User: The target is a STAS domain-containing protein from Actinomycetes: MTAEPMTAMLELPQLSGGRRRAAALVDAGHLPEDLSDASVTIDARQLLAGTESFADELVKILLLDRKAETLNVINVSDDFALFLEQAAKTHSVSRRLVVDRF

The starting binder is a nanobody: QVQLQESGGGLVQAGGSLRLSCAASGRTFSTYAMGWFRQAPGKEREFVAAVRGRSGREYNADSVKGRFTISRDNAKNTVSLQMNSLKPEDTAVYYCAAIVINRSRDSIYVYWGQGTQVTVSS

Computed backbone of the complex, before any changes:
């Protein structure tokens, strides 16, 4: 019997800046510390403004520290999408990041 | 900084319309986005609508979609909110907001106006 991977959903606030806020967002989602059997989806529909450090910290925590198989970011504007893609490149995890722009 | 002055608030009957305006002065070239938040008595301040400066992309809270229209005049550094089909639930103090991204500190700061009262009577 093949188990379905866990799927978790987080929603970005309108103003998403700084590494502490990124860490707090992940903690508030009550996600396991080990996400190696999980896919995480982030919905950025509400995101008005986000910083490079916020994007970098999301990628680092979810893909590197907690080892999620896939990070999917949906409803994201071009500028924040570029921040996420740059972070994934910096951390050598680009193949595990999926970005679905508006 | 950025100084913001709202205008256009007032008393209106349900179903009516109002147009809010916000004039920005000061270091307005650094403004990433401008928009409106509102605060009803006993409630937290909530997002209403915003427009990003370079892209012109508009954002609207679900509660106002289809009824409120935001627009920006970059030459005059003014953002306006056309509010149609007003409901008593729209009664609040409306605050203009200017959102600035400080790239060197990698942070977001919001400048607020003093607010303008909108009251919608049934």
């Amino acid at each position: 019997m093949t188990a379905e991977p866990m799927t978790a959903m987080l929603e970005l606030p309108q103003l998403s800046g700084g590494r502490r806020r990124a860490a707090a967002l992940v903690d508030a989602g009550h996600l396991p510390e080990d996400l190696s059997d999980a896919s995480v989806t982030i919905d950025a529909r509400q995101l008005l403004a986000g910083t490079e450090s916020f994007a970098d910290e999301l990628v680092k925590i979810l893909l590197l520290d907690r080892k999620a198989e896939t990070l999917n970011v949906i409803n994201v504007s071009d500028d924040f999408a570029l921040f996420l893609e740059q972070a994934a490149k910096t951390h050598s995890v680009s193949r595990r990041l999926v970005v679905d722009r508006f | 900084q950025v100084q913001l002055q709202e205008s256009g608030g007032g008393l209106v009957q349900a179903g009516g319309s109002l147009r809010l305006s916000c004039a920005a002065s000061g270091r307005t070239f650094s403004t990433y986005a401008m928009g409106w938040f509102r605060q009803a008595p006993g409630k937290e301040r909530e997002f209403v609508a915003a427009v990003r400066g370079r892209s012109g992309r508009e954002y609207n809270a679900d509660s106002v979609k289809g009824r409120f229209t935001i627009s920006r005049d970059n030459a005059k550094n003014t953002v306006s909110l056309q509010m149609n089909s007003l409901k008593p639930e729209d009664t609040a103090v409306y605050y203009c907001a200017a959102i600035v991204i400080n790239r060197s500190r990698d942070s977001i700061y919001v400048y607020w106006g003093q607010g303008t009262q909108v009251t919608v009577s049934s």

How does it sit?

Model: All structures and binding effects here are predictions and may be mistaken. Numbering runs sequentially along each chain, without an antibody scheme.

The binder's Ala33, Ala50, Arg52, Tyr59 and Ile99 surround the target's Leu48. Arg52 also hydrogen-bonds to target Ser77 and forms a salt bridge with Asp79. In CDR3, Ile108 lies across target Leu15, Ser16, Ala49 and Thr51, while Asp106 hydrogen-bonds to target Glu52 and Ser53.

User: Good or bad for predicted binding: M34S, V100I and S104A?

Model: Neither good nor bad. Position 34 in CDR1 and positions 100 and 104 in CDR3 make no lasting target contact before or after. A salt bridge appears between binder Asp62 and target Arg45, without evident benefit. The starting design remains the parent sequence.

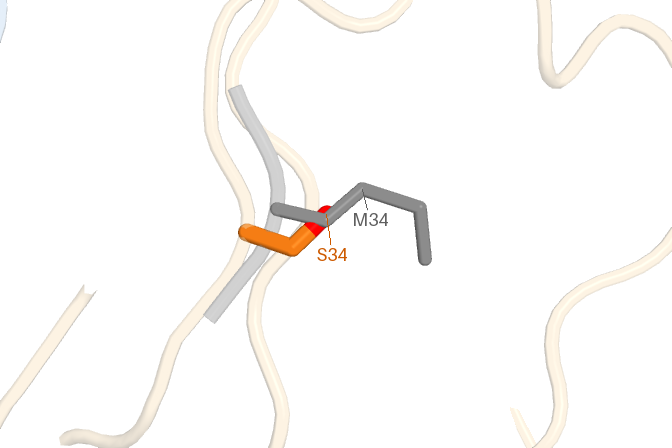
M34S, with no target residue near enough to draw; close-ups show old side chains in gray, new ones in orange and target residues in blue. Here and below, any dashes link polar atoms that lie close in one sampled model; the text counts only contacts that most of the models share.

User: True or false: compared with the parent sequence, T31I, Y32H and D106S change predicted binding very little.

Model: False; predicted binding improves. In CDR1, His32 stays against target Ala49 but trades tyrosine's hydrogen bond to Asp79 for one to the Leu48 backbone. Ser106 gives up aspartate's bonds to target Glu52 and Ser53 and makes a backbone-to-backbone bond with Gly18. Removing a negative charge near Glu52 may help, though no swap is tested alone. Position 31 stays off the target. This becomes the parent sequence.

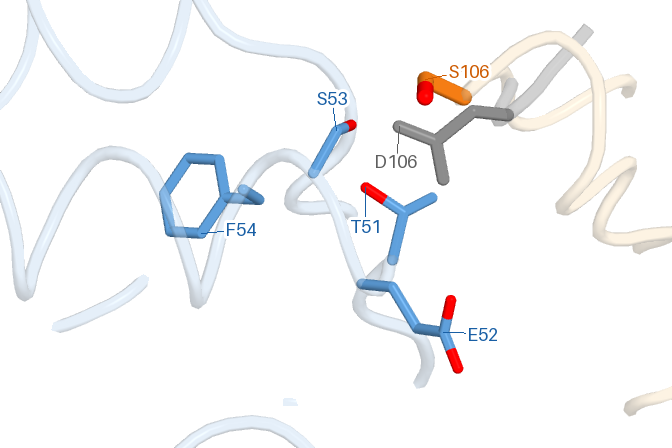
D106S beside target Thr51, Glu52, Ser53 and Phe54.

User: Classify the design with R57T, I101A and S106V as predicted to be affinity-enhancing, affinity-reducing or neutral.

Model: Strongly affinity-reducing, as predicted. No reliable binding arrangement emerges, so only the old contacts offer clues. Arg57 in CDR2 rests against target Phe102, Ile101 against Ala49, and Ser106 bonds to Gly18. Shortening the first two may remove support. The parent sequence stays.

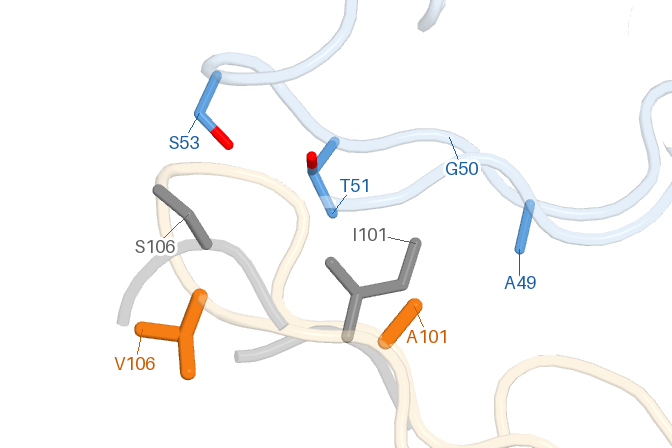
S106V and I101A near target Ala49, Gly50, Thr51 and Ser53.

User: Are R103G, S107Y and I108A, all in CDR3, good or bad for predicted binding?

Model: Very bad, and the complex cannot be placed with confidence. In the parent sequence, which is kept, Arg103 pairs with target Glu52 and touches Phe83, while Ser107 grazes Thr51. Ile108 covers target Leu15 through Gly17, Ala49 and Thr51, a surface alanine is probably too small to span.

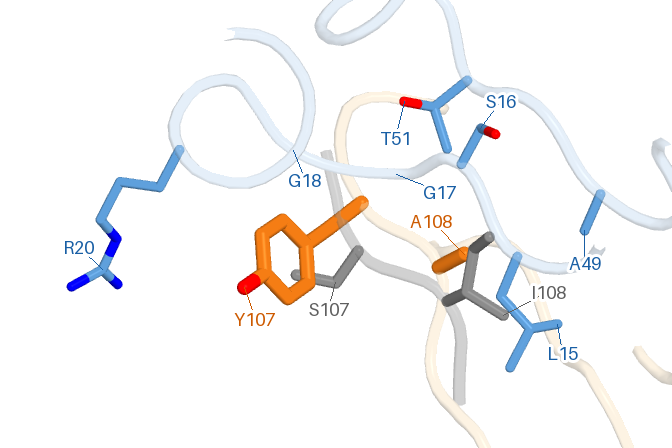
I108A and S107Y with target Leu15 through Gly18, Arg20, Ala49 and Thr51.

User: True or false: A50I, Y59R and S107F leave predicted binding nearly unchanged.

Model: False; it deteriorates sharply. In CDR2, Ile50 still touches target Leu48. Arg59 bonds to the target backbone at Arg45 and Leu47 and leans on Gln46, but lacks tyrosine's packing against Leu47 and Leu48. Phe107 makes no stable contact. Despite new contacts from binder Phe47 and Arg52 to Leu48, His32 and Ala33 lose their hold, suggesting a disturbed fit around that leucine. The swaps are dropped.

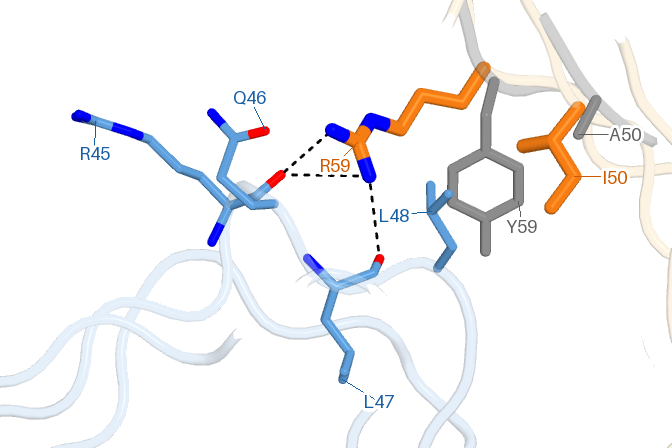
Y59R and A50I near target Arg45 through Leu48, with the old binder laid onto the new pose.

User: How would you classify the predicted effect of E58L, Y109E and V110I on affinity?

Model: Affinity-enhancing. In CDR3, Val110 only brushes target Leu15, whereas isoleucine, one carbon larger, settles against it. That hydrophobic contact is a plausible contributor, since positions 58 and 109 stay off the target. Binder Arg57 and Ser106 also gain hydrogen bonds to the target backbone, at Arg45 and Ser53 respectively. All three swaps enter the parent sequence.

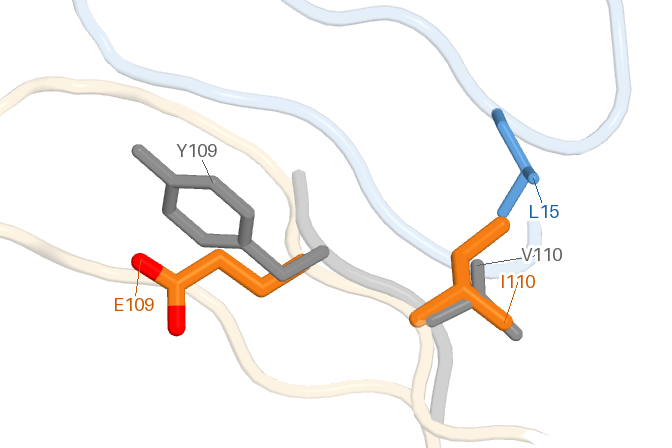
V110I and Y109E, with target Leu15.

User: Good or bad for predicted binding: R54I, S55D and S104A?

Model: Good. In CDR2, Ile54 and Asp55 now lightly touch target Asp79 and Ser77 respectively, where the old residues had no regular contact. Ala104 remains uninvolved. Binder Arg52 gains a bond to the target's Leu48 backbone, while Arg57 loses its bond to Arg45. These small shifts don't clearly explain the gain. This is the new parent sequence.

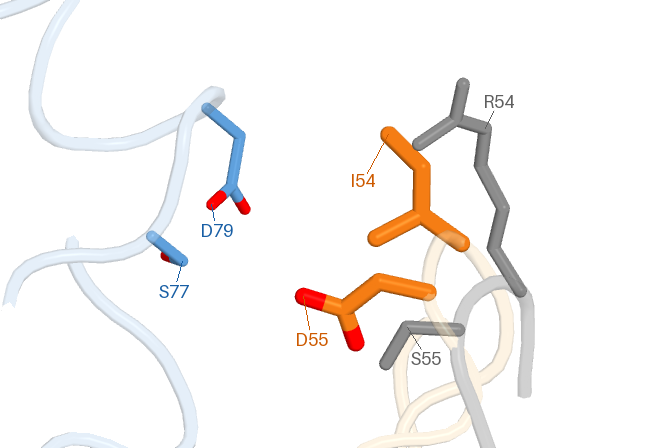
R54I and S55D beside target Ser77 and Asp79.

User: True or false: D55S, R57T and Y59I make little difference to predicted binding.

Model: False; it falls steeply. Ser55 no longer reaches target Ser77, nor Thr57 Phe102. Ile59 touches target Gln46 and Leu48 but loses Leu47, and its side chain cannot hydrogen-bond. Binder Arg52 also loses its bonds to target Leu48 and Ser77, gaining one to Leu47. CDR2's grip appears loosened, and the parent sequence stands.

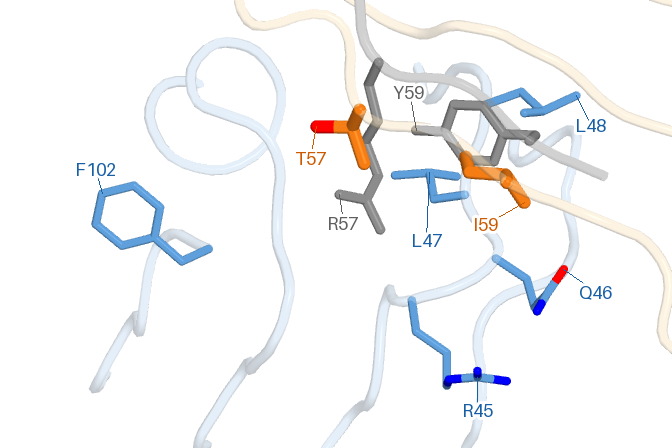
Y59I and R57T with target Arg45 through Leu48 and Phe102.

User: Is the design with Y59M, R103F and I108T predicted to be affinity-enhancing, affinity-reducing or neutral?

Model: Affinity-reducing, by a wide predicted margin. Met59 lies along target Gln46 through Leu48 without tyrosine's bond to Leu47. Phe103 loses arginine's faint contact with target Glu52. Thr108 bonds to target Arg21 but covers only Leu15 and Ala49, and binder Ala33 and Ile99 leave Leu48. The new polar contact seemingly cannot replace the lost packing. Nothing is carried forward.

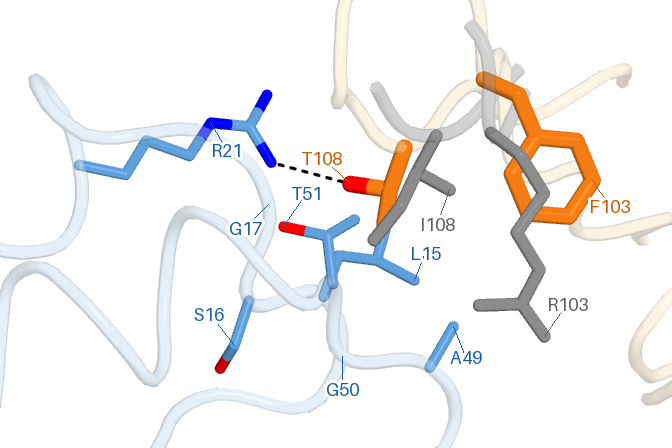
I108T and R103F near target Leu15 through Gly17, Arg21 and Ala49 through Thr51.

User: Are S106R, S107V and I110V good or bad for predicted binding?

Model: Bad. Ser106 by now hydrogen-bonds to both the backbone and side chain of target Ser53, whereas arginine merely skims that area. Val107, like serine, grazes target Thr51, and Val110 draws back from Leu15. Either loss could matter. The parent sequence is unchanged.

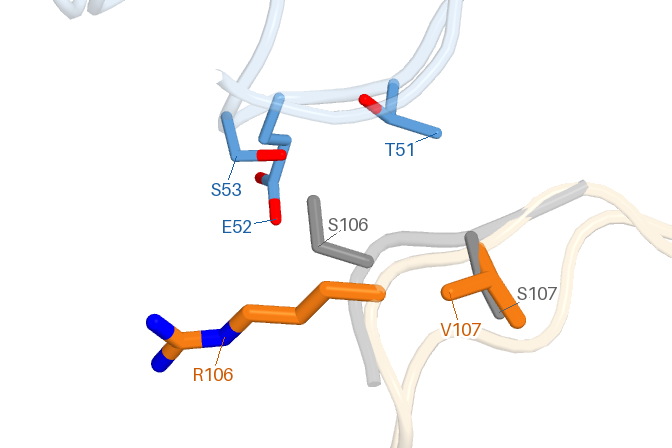
S106R and S107V beside target Thr51, Glu52 and Ser53.

User: True or false: Y59N, S106G and S107Y hardly alter predicted binding.

Model: False; it deteriorates greatly. Asn59 bonds to the target's Arg45 backbone and touches Leu48, but gives up Gln46 and Leu47. Gly106 has no hydroxyl and loses the bonds to target Ser53, while Tyr107 adds bulk yet only brushes Thr51. The lost contacts probably explain the drop, and the parent sequence stays.

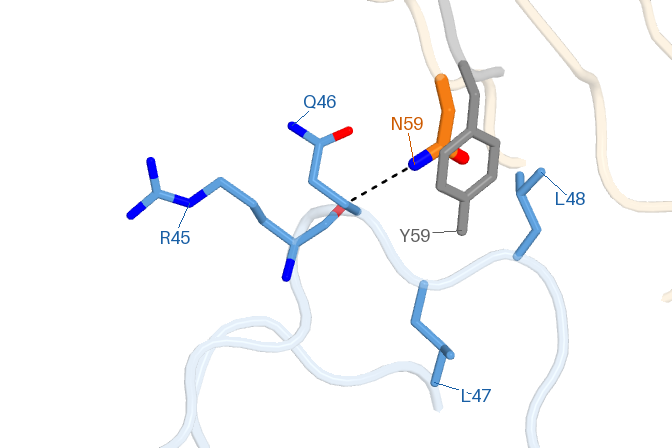
Y59N with target Arg45 through Leu48.

User: Classify the predicted effect on affinity of G53V, V100I and S107E.

Model: Neutral. Binder positions 53 and 100 stay clear of the target, and Glu107 grazes target Thr51 as serine does. These positions seem to contribute little directly. With no clear gain, the parent sequence is kept.

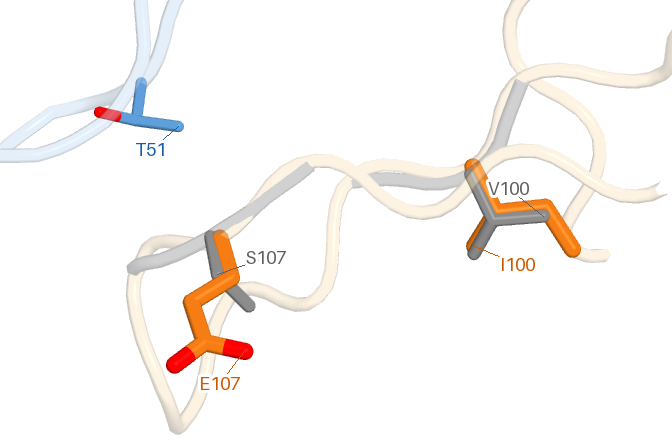
S107E and V100I, with target Thr51.

User: Good or bad for predicted binding: D55S, S107T and I110V?

Model: Bad. Thr107 keeps the slight contact with target Thr51, but Ser55 leaves Ser77, Val110 retreats from Leu15, and binder Arg52 loses its bond to the Leu48 backbone. Both designs restoring Val110 fare worse, which supports isoleucine without isolating its effect. The swaps are dropped.

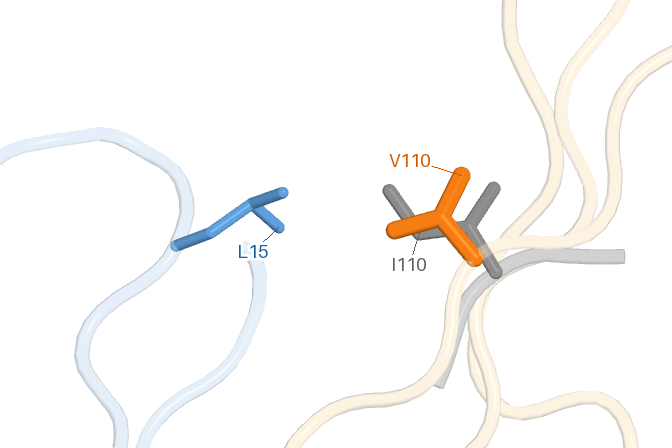
I110V beside target Leu15.

User: True or false: R57N, Y59K and S106A have little effect on predicted binding.

Model: False; it worsens substantially. Asn57 still meets target Phe102, but Lys59 keeps only Gln46, and Ala106 loses the bonds to Ser53. Binder His32, Ala33 and Ala50 lose contact with target Leu48, and Asp55 ends up near target Asp78, where like charges may repel. The parent sequence remains.

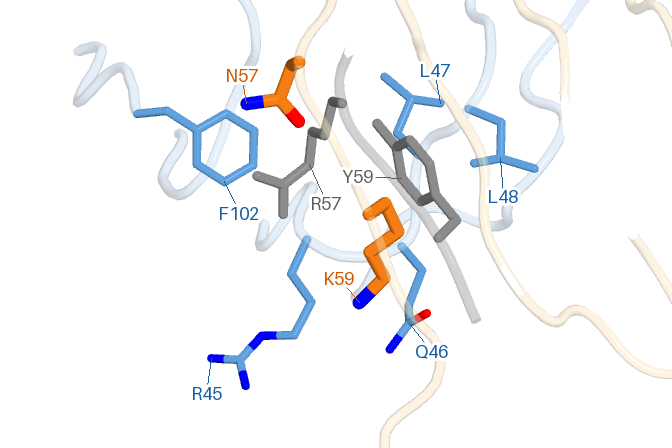
Y59K and R57N with target Arg45 through Leu48 and Phe102.

User: Are A33L, I101V and R103G together predicted to enhance affinity, reduce it or be neutral?

Model: They are predicted to reduce it greatly. Leu33 still touches target Leu48, but binder Ala50 and Arg52 no longer nestle against it, perhaps because leucine crowds the site. Val101 only skims target Ala49, and Gly103 loses the weak contact with Glu52 and may make CDR3 floppier. None is kept.

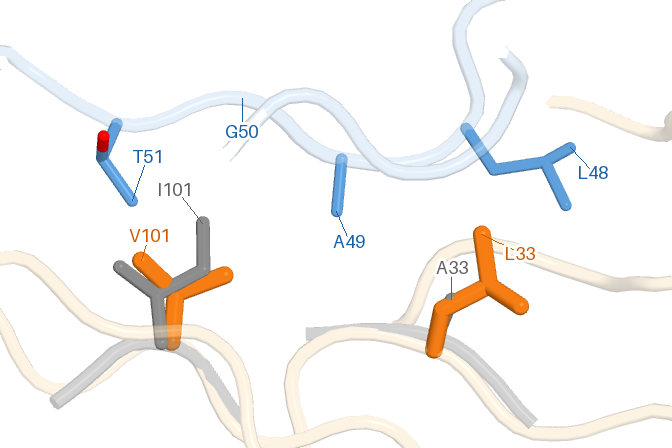
I101V and A33L near target Leu48 through Thr51.

User: Good or bad for predicted binding: R52F, Y59Q and I110Y?

Model: Very bad, with no dependable model of the complex. Phenylalanine cannot supply Arg52's salt bridge to target Asp79 or its bond to Ser77. Glutamine lacks Tyr59's ring, and tyrosine may be too large beside target Leu15. Their shares of the loss are unknown, and the parent sequence stands.

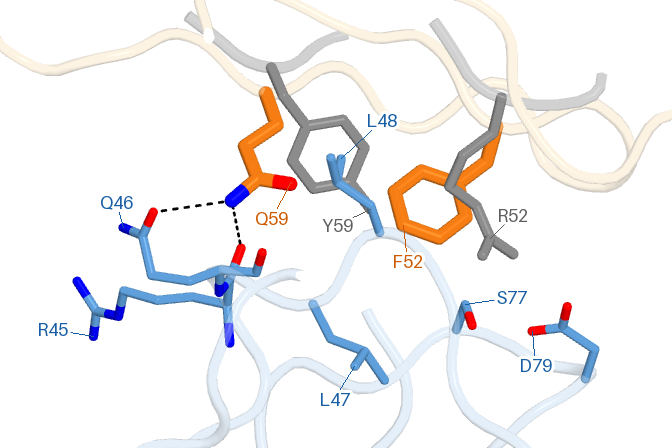
Y59Q and R52F with target Arg45 through Leu48, Ser77 and Asp79.

User: Which design is best overall?

Model: The one carrying T31I, Y32H, R54I, S55D, E58L, S104A, D106S, Y109E and V110I. It is predicted to bind far better than the start, with a confidently modelled interface.

Its sequence is: QVQLQESGGGLVQAGGSLRLSCAASGRTFSIHAMGWFRQAPGKEREFVAAVRGIDGRLYNADSVKGRFTISRDNAKNTVSLQMNSLKPEDTAVYYCAAIVINRARSSIEIYWGQGTQVTVSS

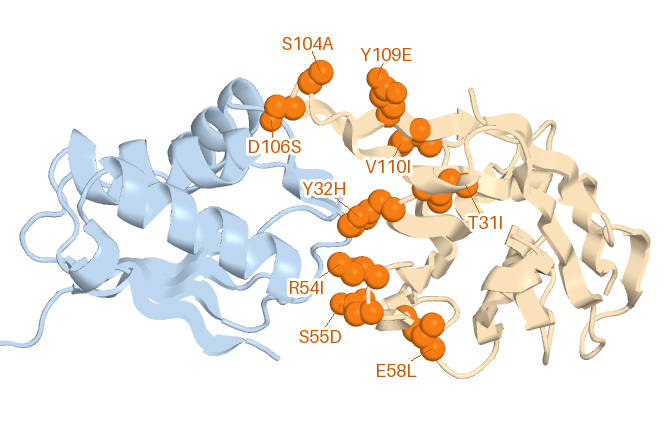
The final complex, with the target pale blue, the binder pale orange and side chains that differ from the start as orange spheres.

User: What does this target want from a binder?

Model: The predictions favor a close fit around the target's Leu48, with small residues at binder positions 33 and 50, Ile99 alongside and His32 bonding to the backbone. Arg52 ties this patch to target Ser77 and Asp79. Tyr59 offers both a broad ring and a hydrogen bond to target Leu47, and every design replacing it fares far worse, though always with other swaps.

In CDR3, they favor isoleucines at 101, 108 and 110 over the target's Ala49 and Leu15, and a small hydroxyl at 106 for target Ser53. Arg57 and Arg103 are best retained, on less direct evidence, while positions 100 and 104 tolerate modest changes.

The predictions argue against crowding target Leu48, shrinking those isoleucines, or giving up broad packing for a new hydrogen bond.